Side-chain changes in a nanobody designed against a Streptosporangiaceae kinase

A histidine on one of the target's strands meets the starting nanobody in two ways: it lies against the CDR2 loop, and its backbone hydrogen-bonds with CDR3. The target is a serine/threonine protein kinase from Streptosporangiaceae, possibly just one domain of it. All structures and binding effects here are computed rather than measured, and they may be mistaken.

Target sequence: MSPHLGMPQRDHVRLDWHTPDRVLERVRPVAWTCGCRATVYELFQGGGQGFIRRTLQLDDGHRVDESHRWSIAKARATWMALLSGKAR

Starting nanobody sequence: QVQLVESGGGLVQAGGSLRLSCAASGFIDNILAAGWYRQAPGKQRELVAAIIGTVITSYGDSVKGRFTISRGNAKNTVYLQMNSLSVEDTAVYYCARSTSTYISKKNFDNFDYWGQGTQVTVSS

Modelled complex:
């Protein structure tokens, strides 16, 4: 499943992005945006929580960061906001 | 603590295909990227393919369109499908895993775990 992102709205919610934490719990990807864009987002779930991983594709490499972990419901809502351009 | 084991190498005729597998012992959720590198005798180790997350892939120029990297579902296994092989693909193939937040296409320092390698030999 590889939806394209909507354009960011002017007053979109800004998410906090940070260096991925080392986590002992197993996580799995459940949704992702198209790998054809410079920035790719992936929704992960594990341990009763969800989070979004963001990867910037650069000419010479890739840079990865992650959102905070939330309840599954909040992670899914945040994912939908990200897809519609209401969050970034 | 993480051990990577490659399999699927061997001898193949030019024009043929092979599928390499890399299994990891000891699951680590913080492994962000996996890759395949190769080294032929007398040459520098070079990137063949890398995958970050689920859909983000990068390929060396000489293998684009012929090789495909993929992850196995939830089993922490990474595959390299190699099609249209030629003698120039003869090398030892290594799998690698990274926990780095920056993955360089040219710099091996970003990969923290390496397998021992599997030989691929392509005969003409």
């Amino acid at each position: 499943m590889s939806p394209h992102l909507g354009m960011p709205q002017r007053d979109h919610v800004r998410l906090d992005w940070h260096t991925p934490d080392r986590v002992l719990e197993r996580v799995r990807p459940v949704a992702w945006t198209c790998g054809c864009r410079a920035t790719v987002y992936e929704l992960f779930q594990g341990g009763g929580q969800g989070f979004i991983r963001r990867t910037l594709q650069l000419d010479d490499g890739h840079r990865v960061d992650e959102s905070h972990r939330w309840s599954i419901a909040k992670a899914r809502a945040t994912w939908m906001a990200l897809l519609s351009g209401k969050a970034r | 603590q993480v051990q990577l084991v490659e399999s699927g190498g061997g001898l193949v005729q030019a024009g043929g295909s092979l599928r390499l597998s890399c299994a990891a012992s000891g699951f680590i959720d913080n492994i962000l990227a996996a890759g395949w590198y190769r080294q032929a005798p007398g040459k520098q180790r070079e990137l063949v393919a890398a995958i970050i997350g689920t859909v983000i892939t990068s390929y060396g120029d000489s293998v684009k369109g012929r090789f495909t990297i993929s992850r196995g579902n939830a089993k922490n296994t990474v595959y390299l499908q190699m099609n249209s092989l030629s003698v120039e693909d003869t090398a030892v193939y290594y799998c690698a895993r990274s926990t780095s937040t920056y993955i360089s296409k040219k710099n091996f320092d970003n990969f923290d775990y390496w397998g021992q390698g599997t030989q691929v030999t392509v005969s003409s």

Numbering runs sequentially along each chain and follows no antibody scheme. Each design is compared with the parent sequence, meaning the best one so far, and every substitution is in the binder.

The first design combines Ile28→Leu, Asp29→Phe and Ile31→Asp in CDR1. Neither isoleucine has a lasting contact, and Asp29 only grazes target Val23. Basically, the substitutions push predicted binding neither way. Phe29 spreads across target Val23, Leu24 and Glu25, Asp31 just reaches target Arg53, and Leu28 stays uninvolved. More contact does not automatically make a better design.

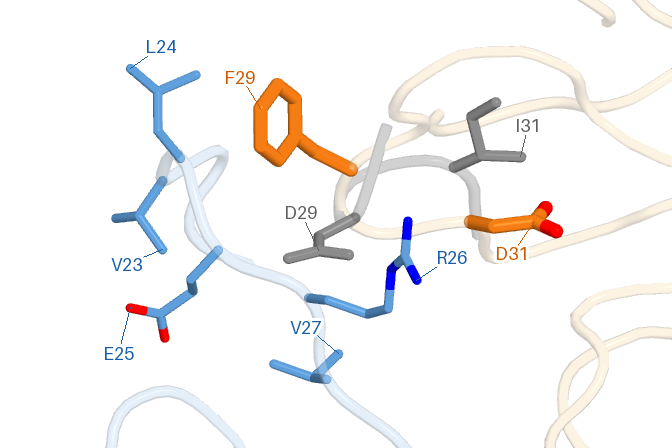
Asp29→Phe and Ile31→Asp with target Val23 to Val27, the old side chains in gray, the new in orange and the target residues in blue. In every panel, a dashed line is a polar contact in that particular model; the text goes by what most predictions agree on, which may be fewer bonds.

Next come Asp29→Leu, Tyr102→His and Lys105→Leu. Asp29 grazes target Val23, while Tyr102 hydrogen-bonds to target Asp60 and rests on Gly61. Lys105 lies against target Asp60, pairs with its backbone and also bonds to the backbone of Asp59. The model suggests that affinity stays about where it was. Leu29 meets target Leu24, His102 bonds to target Arg63, and Leu105 merely brushes target His62. The new contacts may offset the lost ones.

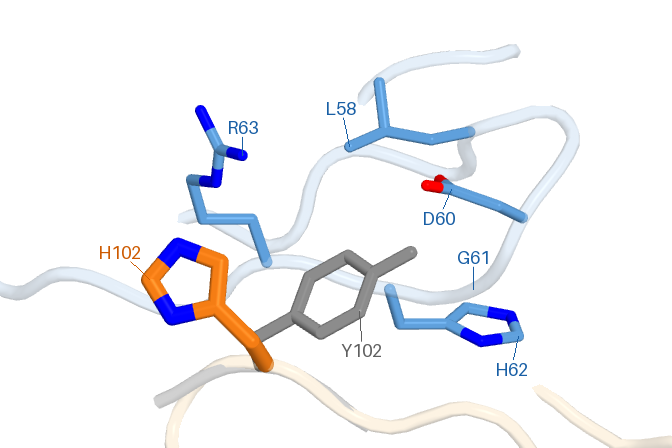
Tyr102→His with target Leu58 and Asp60 to Arg63.

Lys105→Arg alone replaces the CDR3 lysine that engages target Asp59 and Asp60. The variant's predicted binding parallels that of the parent sequence. Arginine bonds to the backbones of target Leu58 and Asp59 and still lies against Asp60, so one long, positive side chain seems to stand in for another beside this acidic turn.

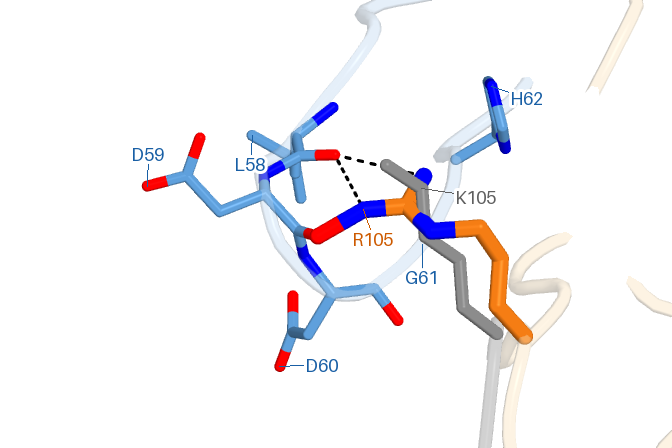
Lys105→Arg with target Leu58 to His62.

Gly53→Arg, Ser58→Asn and Tyr102→Arg arrive together. Gly53 and Ser58 lightly touch target Glu42 and His62, respectively, and Tyr102 engages target Asp60 and Gly61. The predicted consequence is that binding worsens. The variant cannot be placed reliably on the target, so there are no new contacts to read. An arginine at binder position 53 might crowd and repel the target's own Arg53, but losing the tyrosine could matter as much.

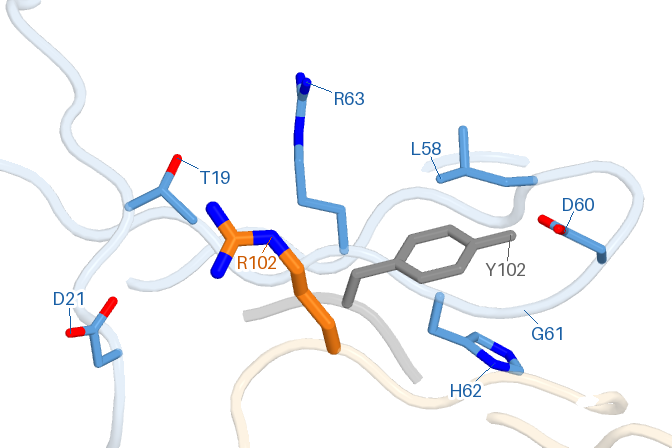
Tyr102→Arg with target residues including Leu58 and Asp60 to Arg63.

Leu32→Tyr changes a CDR1 residue that sits against target Pro20 and Val64. The substitution is essentially binding-neutral in the prediction. Tyrosine keeps both contacts and extends to target Arg53. There appears to be room for a ring, though it brings no clear benefit in this sequence.

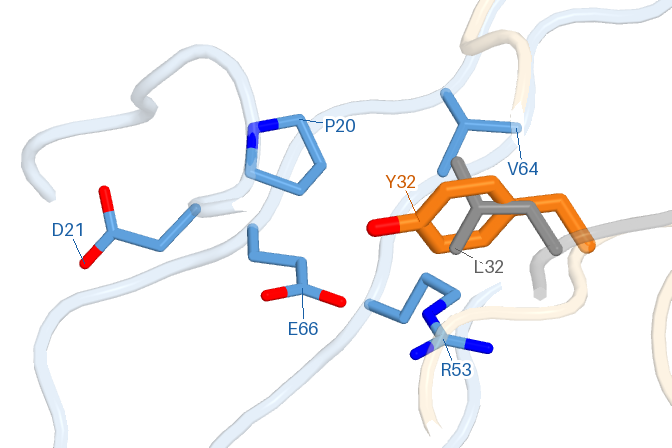
Leu32→Tyr with target Pro20, Asp21, Arg53, Val64 and Glu66.

Thr101→Val swaps a hydroxyl for a methyl in a CDR3 residue that rests on target Pro20 and pairs backbone to backbone with target Val64. Next to the parent sequence, the variant is expected to bind about equally well. Both interactions survive, and binder Thr99 gains a hydrogen bond to target Arg22. Shape and backbone probably matter more here than the hydroxyl.

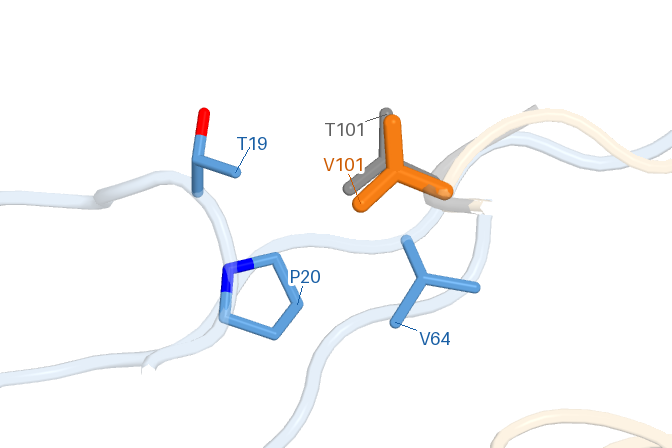
Thr101→Val with target Thr19, Pro20 and Val64.

Another design joins Gly53→Tyr, Thr57→Ser and Ile103→Leu. Gly53 just reaches target Glu42, Thr57 has no stable partner, and Ile103 pairs with the backbone of target His62. Basically, this set pushes predicted binding downward. No dependable arrangement of the complex emerges. A bulky ring may not fit where glycine was, although the other substitutions could also be responsible.

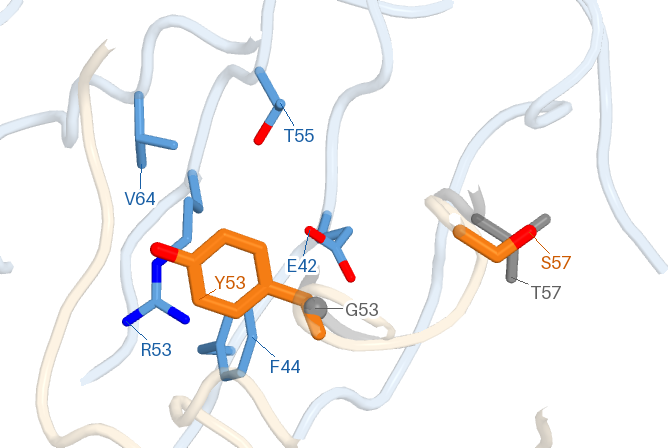
Gly53→Tyr and Thr57→Ser with target Glu42, Phe44, Arg53, Thr55 and Val64.

Asp29→Leu now appears by itself, replacing the aspartate that skims target Val23. The model suggests that it leaves affinity roughly unchanged. Leucine again settles against target Leu24, but this hydrophobic contact seems to count for little. The starting nanobody remains the parent sequence.

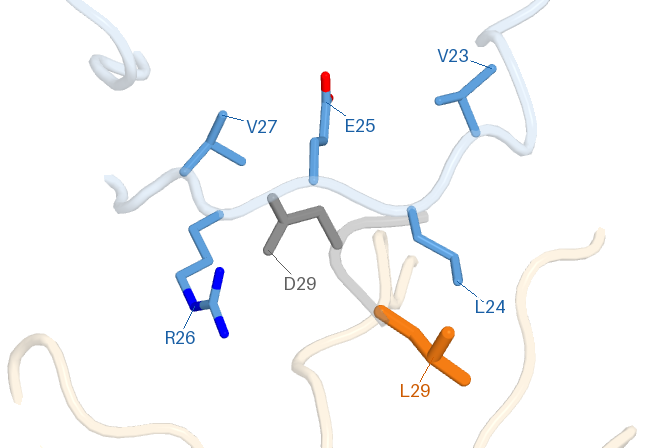
Asp29→Leu with target Val23 to Val27.

Gly53→Ser adds a small polar side chain in CDR2, where glycine makes only glancing contact with target Glu42. In predicted binding, the variant outperforms the parent sequence. Serine hydrogen-bonds to both Glu42 and Arg53 of the target, while neighboring binder Thr54 shifts its packing from target Trp32 to Pro29. A hydroxyl can both donate and accept hydrogen bonds, which likely suits these oppositely charged partners without demanding much space. Ser53 is carried forward.

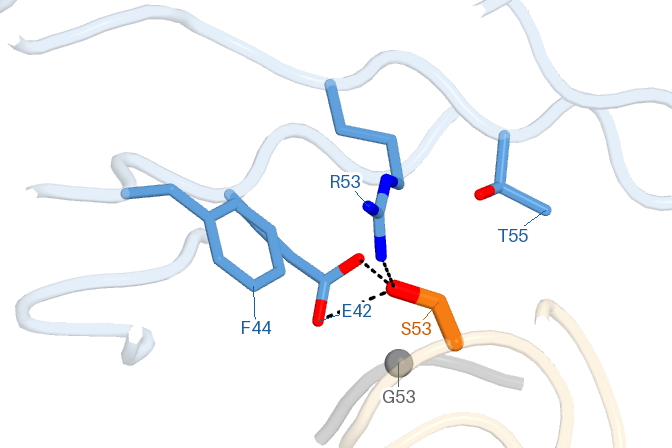
Gly53→Ser with target Glu42, Phe44, Arg53 and Thr55.

On this new background, Lys105→Arg again replaces the lysine that contacts target Asp59 and Asp60. The computed result is that binding holds. This time arginine retains only the backbone pairing with target Asp60, which suggests that the lysine's other contacts are dispensable. The substitution is not kept.

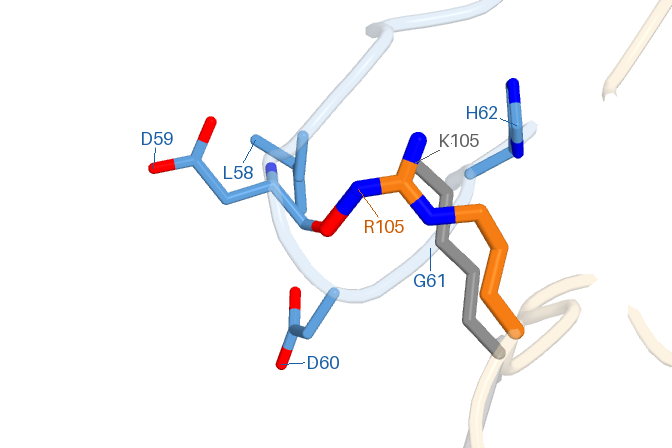
Lys105→Arg with target Leu58, Asp59, Asp60, Gly61 and His62.

Tyr102→Ala removes a CDR3 ring that, in the current parent sequence, lies along target Gly61, His62 and Arg63, with hydrogen bonds from the tyrosine to target Asp60. The substitution is a predicted loss for binding. Alanine scarcely reaches target His62 and Arg63, and a new contact between binder Phe27 and target Leu24 does not make up the difference. Because this is a single change, it is good evidence that the tyrosine contributes, probably through both its broad surface and its hydroxyl.

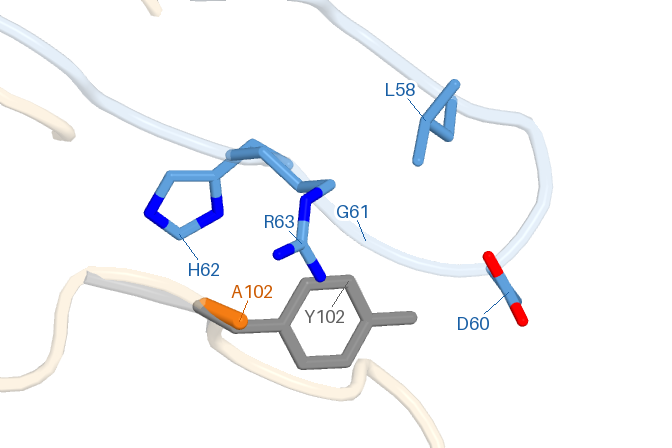
Tyr102→Ala with target Leu58 and Asp60 to Arg63.

Leu32→Ile, Val55→Asp and Ser104→Arg alter all three CDRs. Leu32 rests on target Val64, Val55 rests on target Trp32, and Ser104 skims target Asp60 and Gly61. Next to the parent sequence, the variant is predicted to bind far worse. Its position on the target is too uncertain to assign contacts. Asp55 is a plausible culprit, since it puts a negative charge against the target's tryptophan and near its Glu42, but no design tests it alone.

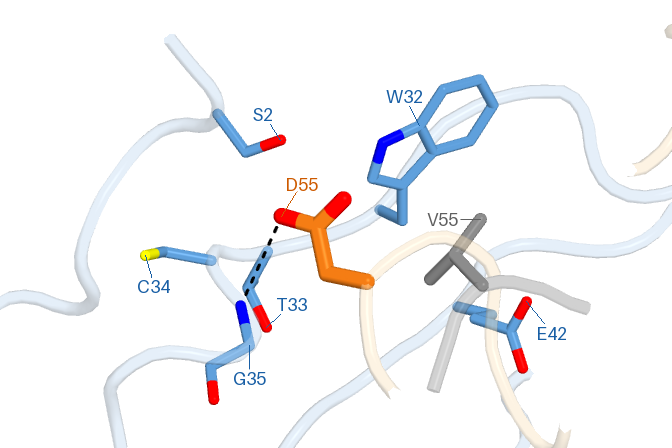
Val55→Asp with target residues including Trp32 to Gly35 and Glu42.

Leu32→Tyr, Lys105→Arg and Phe111→Tyr are then combined. Leu32 touches target Val64, Lys105 engages target Asp59 and Asp60, and Phe111 in CDR3 has no persistent target contact. Basically, the combination pushes predicted binding upward. Tyr32 covers target Pro20, Arg53 and Val64, Arg105 keeps the backbone pairing with target Asp60, and Tyr111 stays off the interface. Binder Thr54 regains target Trp32, and binder Ile56 trades target Gln57 for His62.

The first two substitutions are each neutral when tried alone, so the contacts do not settle where the gain comes from. Tyr32 might work better alongside Ser53, as both touch target Arg53, or Tyr111 might influence the shape of CDR3. All three enter the parent sequence.

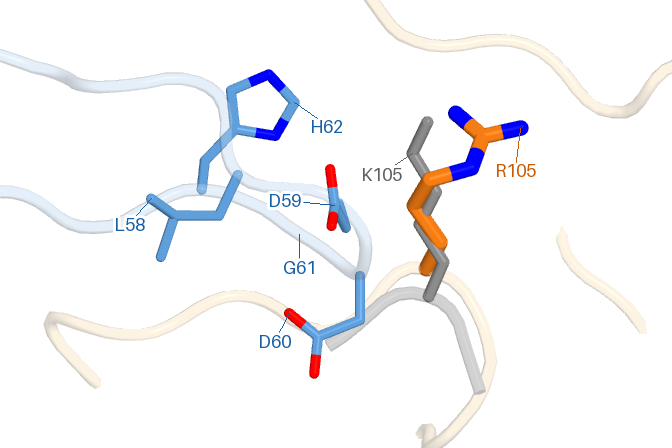
Lys105→Arg beside target Leu58 to His62.

The following design makes Asn30→Ser, Ser104→Lys and Arg105→Lys. Asn30 lightly touches target Asp21 to Val23, Ser104 brushes target Asp60 and Gly61, and Arg105 pairs with the backbone of that aspartate. The model suggests that affinity ends up lower than before. Ser30 grazes only target Arg22, Lys104 gains no firm contact, and Lys105 recovers its earlier interactions. Meanwhile, binder Thr54 loses target Trp32, and binder Ile56 moves from target His62 back to Gln57. A less favorable seating of CDR2 may be involved, but it cannot be traced to one substitution.

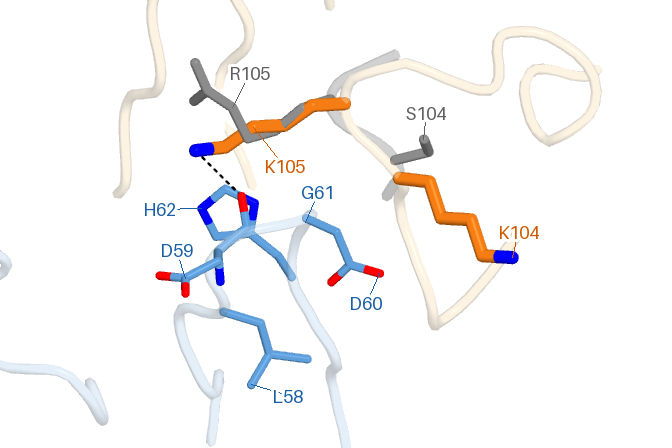
Arg105→Lys and Ser104→Lys with target Leu58 to His62.

Ile52→Thr, Ile56→Glu and Tyr102→Leu each change a residue lying against target His62. Ile56 also covers target Val40 and Thr55, while Tyr102 contacts target Leu58 and Arg63 and bonds to Asp60. The set is a large predicted loss for binding, and it yields no trustworthy model of the complex. Stripping away nonpolar surface, placing a charge against target Val40 and removing the tyrosine's hydrogen bond could all contribute.

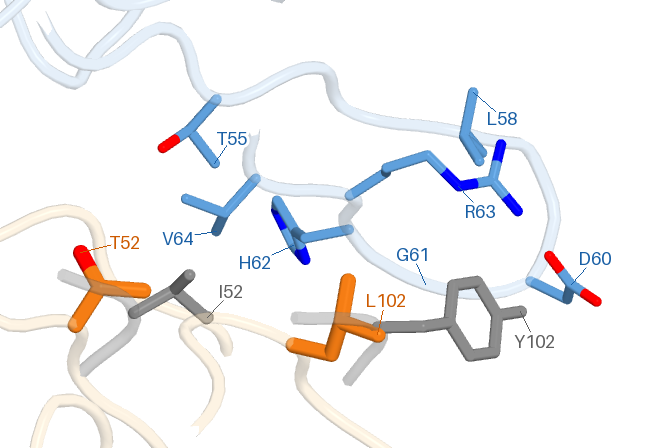
Tyr102→Leu and Ile52→Thr, laid onto the pose of the parent sequence, with target Thr55, Leu58 and Asp60 to Val64.

Ser58→Val changes a CDR2 residue that now has no consistent contact with the target. The predicted consequence is that binding improves. Valine makes only a faint contact with target His62, too little to explain the result. Its branched side chain favors strand conformations and might steady this part of the binder. Val58 is kept.

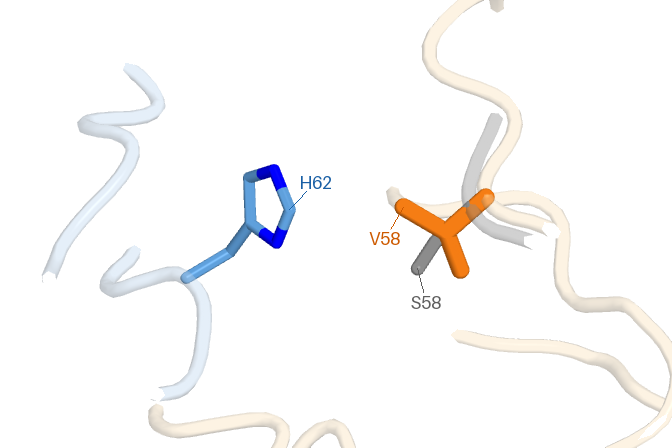
Ser58→Val with target His62.

That design is the best overall, with predicted binding far better than that of the starting nanobody. It carries Leu32→Tyr, Gly53→Ser, Ser58→Val, Lys105→Arg and Phe111→Tyr.

Final nanobody sequence: QVQLVESGGGLVQAGGSLRLSCAASGFIDNIYAAGWYRQAPGKQRELVAAIISTVITVYGDSVKGRFTISRGNAKNTVYLQMNSLSVEDTAVYYCARSTSTYISRKNFDNYDYWGQGTQVTVSS

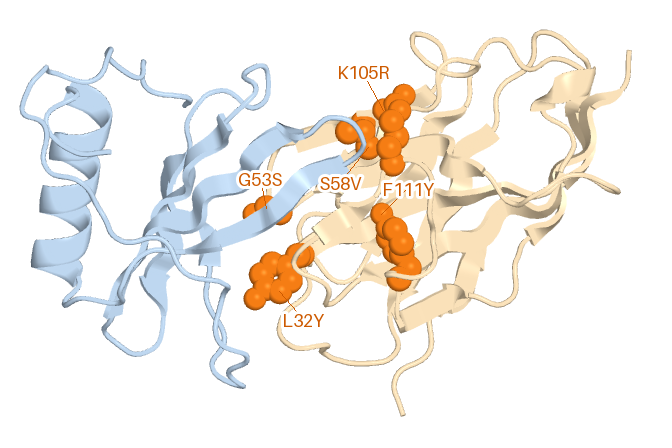
The whole final complex, with the target in pale blue, the binder in pale orange and the side chains that differ from the start as orange spheres.

Against this target, the predictions favor a CDR2 that combines small hydrogen-bonding side chains with nonpolar ones. Binder Ser53 bridges target Glu42 and Arg53, and binder Thr54 also bonds to that glutamate. Around them, binder Ile52 lies on target His62, Val55 on target Trp32, and Ile56 on target Val40, Thr55 and His62. Valine is preferred to serine at binder position 58, for reasons that remain unclear.

In CDR3, the favored design pairs the backbones of positions 101, 103 and 105 with target Val64, His62 and Asp60, respectively. Positions 101 and 105 tolerate similar side chains, while position 102 seems to want a ring that can hydrogen-bond: tyrosine does better than alanine, and histidine is tolerated in one combination. In CDR1, Tyr32 fits against target Pro20, Arg53 and Val64, though its predicted benefit appears only in company with binder Arg105 and Tyr111. Extra hydrophobic contact at binder position 29 offers little.

The predictions argue against trimming binder Tyr102 to alanine. More tentatively, because the evidence comes from combined substitutions, they disfavor bulky side chains at binder position 53 and negative charges at positions 55 and 56.